A nanobody against a four-helix bundle protein

A glutamate flanked by nonpolar side chains sat in the middle of a helical face of the target, a four-helix bundle protein from the Bacteroidota/Chlorobiota group. The binder was a nanobody of 118 residues. All structures here were predicted, and effects on binding were computed from them rather than measured.

Target sequence: MDDRFYTYSFEKLEVWQAARNFKKTIYQITRSFPKEEIFGLTSQIRRSVGSITSNLAEGSGRASDKERAHFTNIAYSSGLETIDHLITAFDLKYVSDEMYVELRIKLDEILNKLNSLYKYQIGRDENLKNLDK

Starting nanobody: EVQLVESGGGLVQPGGSLRLSCTASGMLFNINLMGWYRQAPGNQRELAATISSSGSTYYADSVKGRFTISRDKNTVYLQMNSLKPEDTAVYYCHLSLTDEDGDWKFYWGQGTQVTVSS

Computed backbone of the complex, before any changes:
């Protein structure tokens, strides 16, 4: 953490920190994608991976666990979109098999952490879920 | 530099078990994954199993339920049970890390032969 500035709550989230590092990796590897992809796959995957961190940040500013969970779910959906773009990058041979495996596993870890965060945020209503509807 | 030393390969009968180990040494910044790839003659190298720094595991479908990866510090183990002739391959220890400049680096062991035949 950069201690020159106030640290907001989203910066302390383990999943946000993991997603931030993953975003940096995506930006680095997509620099080697073909130039014709600048406004195609490169732009699309950078947008979807960026949405993971930005939605977590936006959710942290919300007052209720239900609203926070909504943004966590959007971040999760952005992670799924990033998987779709990674599959395309692999199919088109823009990433090696070894790189693809690395990226899929790191993104799977992020998605698992997002799912856990979502369940935590919703879990305050767990007793309500167990009622007779 | 980063070095990977593998052991545990050999010849085993179908249905048998082997345990591979691999120890990493050197400048091990920010390890991402440690694991095993394998390559049968005439085939491309493929992932068998890998484990992240957080302990998450991933297995190829062809080995799920039969292989178990685990890690103790800088040593990764692959317990291979119920071995089949199609598991015959050279098994390569694999390590990925992010160096201090943020560059992604991949390292490979020398390979150890696993042969499953009667």

Residues were numbered sequentially along each chain, without an antibody scheme. At the start, that glutamate, target Glu102, met the nanobody's Leu33 in CDR1 and its Ser96 and Trp104 in CDR3. CDR2 lay against target Ile105 and Glu109, and the framework against target Glu98 and Val101. Each candidate was made from the best design so far, called the reference, and compared with it.

L33S+S56V improved predicted target engagement relative to the starting design. Leu33 had rested against target Glu102 and Ile105, whereas serine hydrogen-bonded to the glutamate, plausibly a better partner for a carboxylate. In CDR2, Ser56 had grazed target Glu109, and valine found no lasting contact. The two mutations were not tested separately, and both entered the reference.

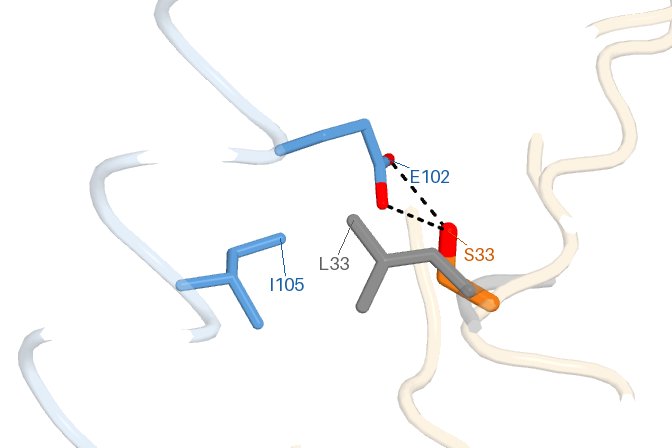
L33S beside target Glu102 and Ile105, with the old side chain gray, the new one orange and target residues blue. The close-ups each come from a single predicted structure, whose polar contacts are dashed; the text follows the consensus of the predictions, so the two can differ.

The predicted affinity conferred by S54G+Y58L, both in CDR2, exceeded that of the reference. Ser54 had only brushed target Glu109 in the reference, but glycine bonded to it through the backbone, perhaps because the loop could approach more closely. Leu58 kept the tyrosine's contact with target Ile105, and the nanobody's Val56 and Trp104 gained contacts. The pair was carried forward.

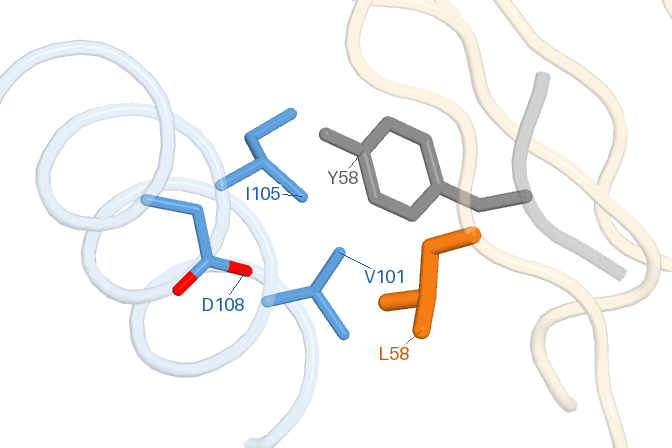
Y58L with target Val101, Ile105 and Asp108.

In the H94Y+F106N candidate, modelled recognition was far poorer than in the reference. In CDR3, His94 had hydrogen-bonded to target Glu98, and Phe106 had covered target Glu98, Met99 and Glu102. No reliable complex emerged, so the loss of either interaction could have been responsible.

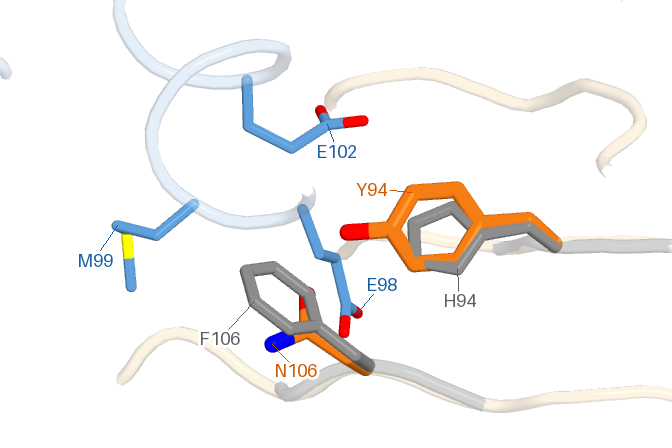
H94Y+F106N laid onto the earlier pose, with target Glu98, Met99 and Glu102.

Computed binding strength for S33N was far lower than for the reference. Asparagine kept the hydrogen bond to target Glu102 and pressed against it, but the nanobody's Leu47, Gly54 and Ser96 lost contacts with target Val101, Glu109 and Glu102, respectively. Making the same bond with a longer side chain may have displaced the surrounding interface.

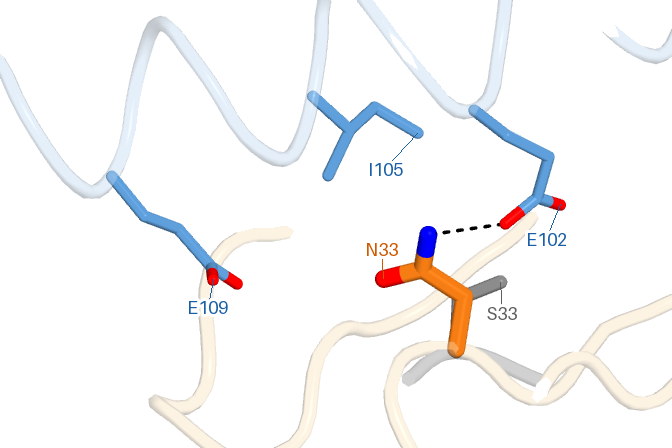
S33N with target Glu102, Ile105 and Glu109.

L58D sharply reduced predicted engagement. Leucine had lain against target Ile105, and with aspartate the nanobody could not be placed with confidence. Tyrosine and leucine had both offered nonpolar surface there, whereas a carboxylate would probably be costly to bury.

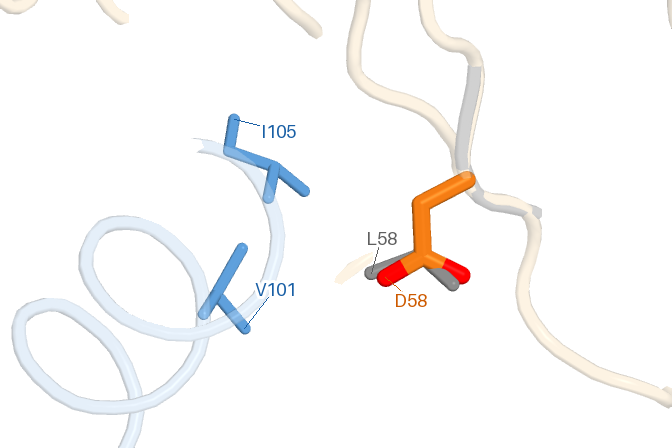
L58D laid onto the earlier pose, with target Val101 and Ile105.

The affinity expected of D103N+F106L trailed that of the reference. Asn103 in CDR3 preserved the aspartate's hydrogen bond to target Gln28. Leu106 still reached target Met99 but no longer Glu98 or Glu102, suggesting that it could not span the surface covered by the aromatic ring.

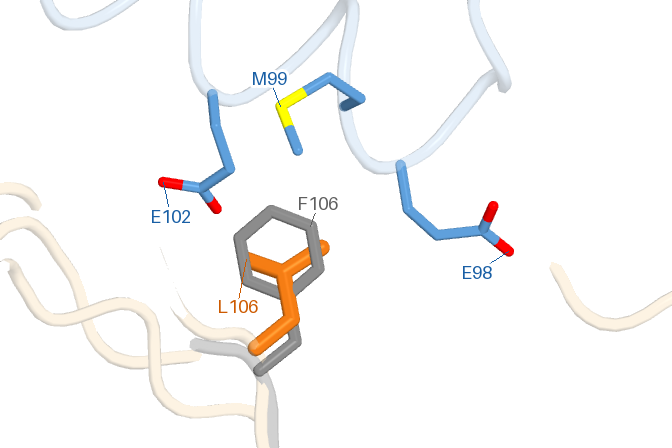
F106L with target Glu98, Met99 and Glu102.

With S33R, predicted recognition was much poorer than in the reference. Serine had bonded to target Glu102, and arginine gave no dependable arrangement of the complex. Although its charge complemented the glutamate, its long side chain probably lacked room.

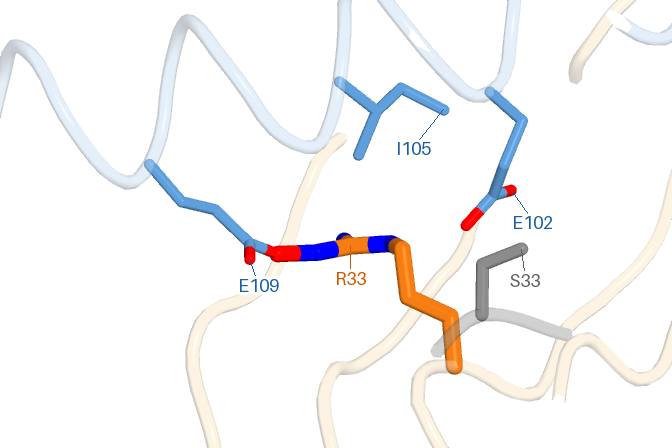
S33R with target Glu102, Ile105 and Glu109.

Modelled binding for N32W+S96H was far weaker than for the reference. Asn32 in CDR1 had skimmed target Glu102 and Lys106, while Ser96 had sat against Glu102 and hydrogen-bonded to it. The candidate had no trustworthy pose, possibly because larger residues crowded the glutamate.

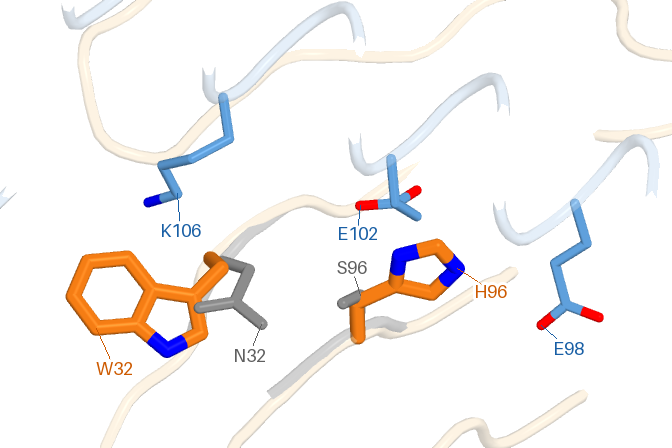
N32W+S96H laid onto the earlier pose, with target Glu98, Glu102 and Lys106.

S53N left predicted engagement comparable to that of the reference. Ser53 in CDR2 had made glancing contact with target Lys106 and Glu109, and asparagine only brushed the latter. Little seemed to be at stake in the exchange, and serine was retained.

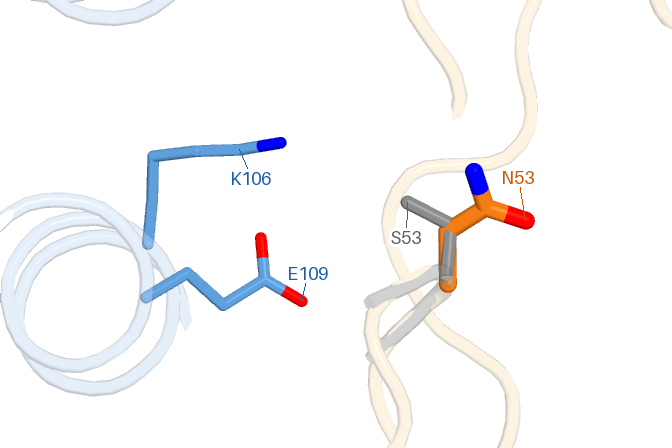
S53N with target Lys106 and Glu109.

The computed affinity of S52D+G54S fell far short of the reference. Both the Ser52 side chain and the Gly54 backbone had hydrogen-bonded to target Glu109, and the candidate yielded no convincing complex. Since earlier designs had accommodated Ser54, repulsion between Asp52 and the glutamate was the likelier cause, though it was not isolated.

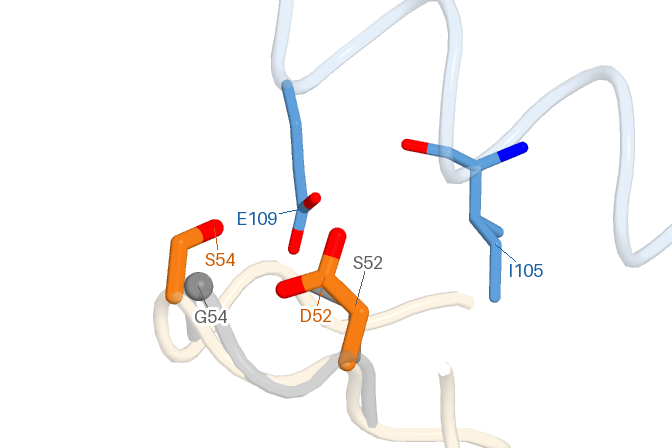
S52D+G54S laid onto the earlier pose, with target Ile105 and Glu109.

With D103N alone, modelled recognition improved over the reference, and the mutation was kept. Both residues hydrogen-bonded to target Gln28, so the contacts did not explain the gain, although shedding a negative charge near an acidic face may have helped. The result also pointed to F106L as the liability in the earlier pairing.

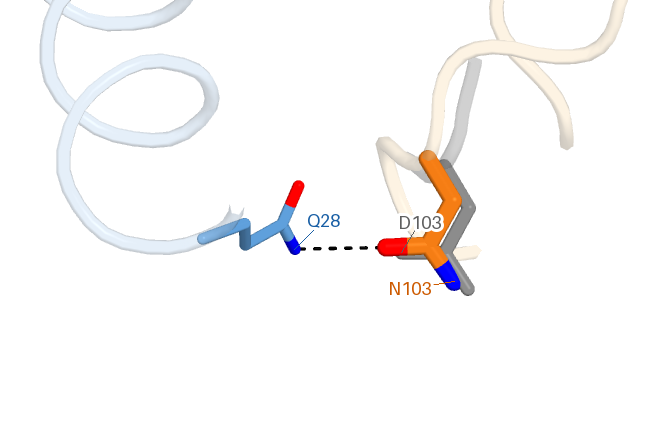
D103N with target Gln28.

Predicted binding strength for D101R+W104E was much lower than for the reference. Asp101 in CDR3 had made a backbone hydrogen bond to target Lys24. Trp104 had bonded to target Thr25 and nestled among Phe22, Met99, Glu102, Leu103 and Lys106 of the target. The new pose was uncertain, but a glutamate would plausibly suit this partly nonpolar, already acidic patch poorly.

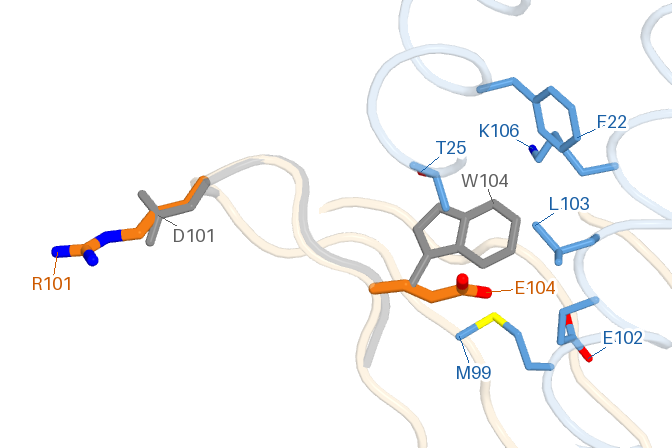
D101R+W104E laid onto the earlier pose, with target Phe22, Thr25, Met99, Glu102, Leu103 and Lys106.

S96A+W104L improved computed engagement and became the reference. Ala96 stayed against target Glu102 without the serine's hydrogen bond. Leu104 still touched target Thr25, Met99 and Glu102 but gave up the tryptophan's other contacts. Elsewhere, the nanobody's Asn32 gained hydrogen bonds to the side chain and backbone of target Glu102, and its Tyr37 met target Glu98, while its Ser52 and His94 lost some packing. The smaller pair may have let the nanobody settle differently.

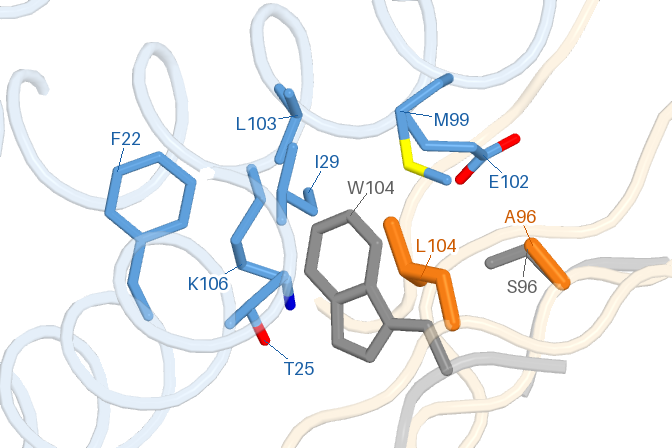
S96A+W104L with target residues including Thr25, Ile29, Met99 and Glu102.

The predicted affinity of S33T+F106G was below that of the reference. Thr33 kept the bond to target Glu102 and added packing there and on target Ile105. Gly106 held none of the phenylalanine's contacts, and the nanobody's Leu104 slipped off target Thr25. Loss of the ring was a plausible cause, as with F106L, but the threonine's share remained unknown.

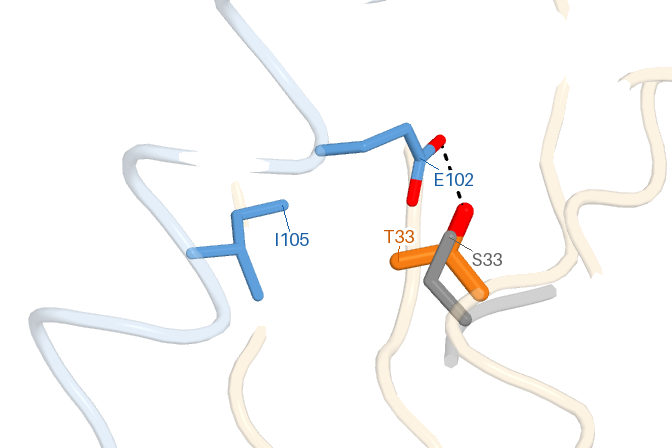
S33T with target Glu102 and Ile105.

When S33R was tried on this later reference, modelled recognition was again far poorer. The serine's bond to target Glu102 gave way to no credible pose, so smaller residues at nanobody positions 96 and 104 had apparently not made room for arginine.

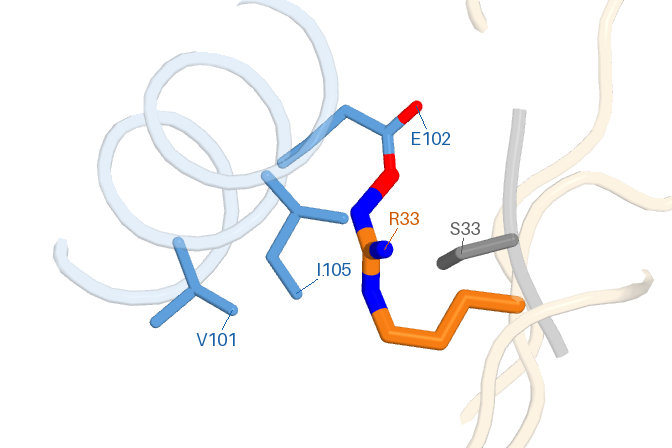
S33R with target Val101, Glu102 and Ile105.

Expected binding strength for N32Q+G54N was far below that of the reference. Gln32 reproduced the asparagine's bonds to target Glu102, and Asn54 bonded to target Glu109 through its side chain in place of the backbone. However, the nanobody's Ser52 and Val56 left target Ile105, and its Ser53 lost a bond to target Lys106. Although Leu58 gained contact with that isoleucine, the added bulk seemed to have unseated much of CDR2.

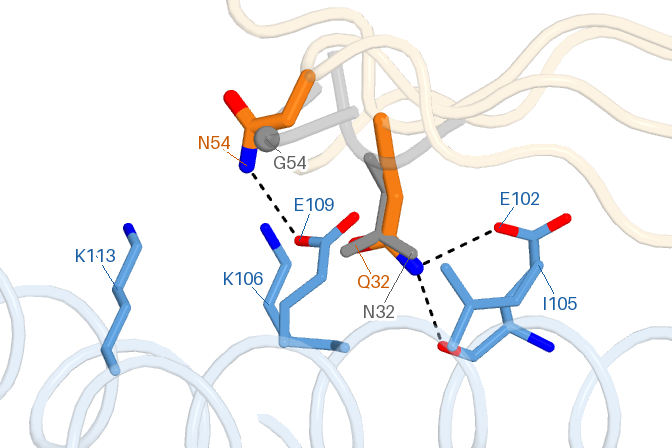
N32Q+G54N with target Glu102, Ile105, Lys106, Glu109 and Lys113.

D101F+G102Y greatly reduced predicted engagement. The backbones of the nanobody's Asp101 and Gly102 had bonded to target Gln28 and Thr25, respectively, and the candidate could not be positioned reliably. Aromatic residues may have disfavored the CDR3 shape that presented those backbone groups.

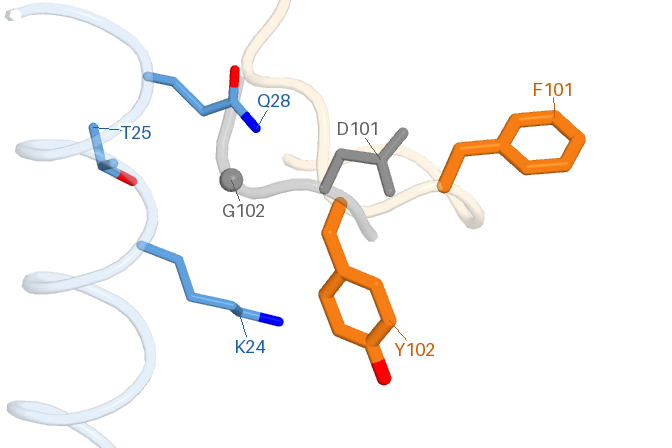
D101F+G102Y laid onto the earlier pose, with target Lys24, Thr25 and Gln28.

The modelled affinity conferred by L104R trailed the reference by a wide margin. Leucine had fitted against target Thr25, Met99 and Glu102, and arginine produced no well-defined complex. Taken with the tryptophan and glutamate candidates, this suggested that the position needed a hydrophobic side chain.

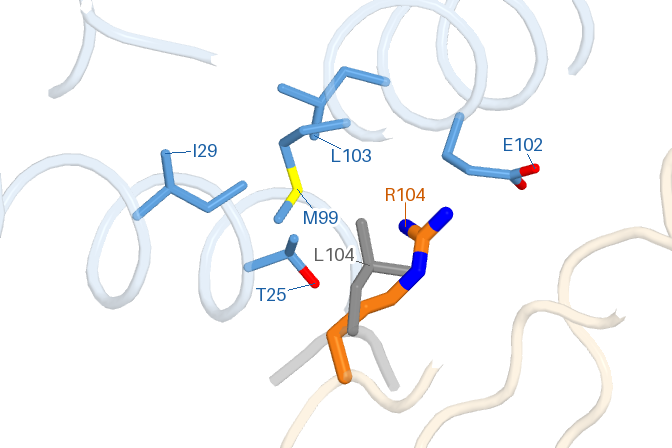
L104R with target Thr25, Ile29, Met99, Glu102 and Leu103.

The best design overall carried L33S+S54G+S56V+Y58L+S96A+D103N+W104L. It was predicted to bind far better than the starting nanobody, with a confidently modelled interface.

Final nanobody: EVQLVESGGGLVQPGGSLRLSCTASGMLFNINSMGWYRQAPGNQRELAATISSGGVTLYADSVKGRFTISRDKNTVYLQMNSLKPEDTAVYYCHLALTDEDGNLKFYWGQGTQVTVSS

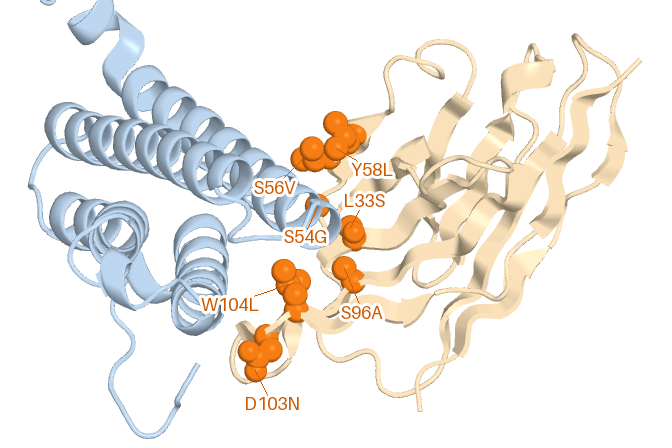
The whole final complex, with the target pale blue, the nanobody pale orange and side chains that differ from the start as orange spheres.

The predictions favored a binder that surrounded target Glu102 with compact residues, with Asn32 and Ser33 supplying hydrogen bonds and Ala96 packing alongside. In CDR2 they favored Ser52 and the Gly54 backbone as partners for target Glu109, with Val56 against target Ile105 and nonpolar character at position 58. In CDR3 they favored hydrophobic Leu104 against target Thr25 and Met99, aromatic Phe106 across target Glu98, Met99 and Glu102, and neutral Asn103 beside target Gln28. The backbone of binder residues 100 to 102 bonded to target Lys24, Thr25 and Gln28, while framework Tyr37, Leu47 and Trp108 covered target Glu98 and Val101.

The predictions argued against asparagine or arginine at binder position 33, aspartate at 58 and charge at 104. With less certainty, because the mutations came in pairs, they also argued against an acid at 52, bulkier residues at 32, 54, 94, 96, 101 and 102, and removal of the ring at 106. Although this face was acidic, no candidate that added arginine was favored, and close fit by neutral residues appeared to matter more than opposite charge.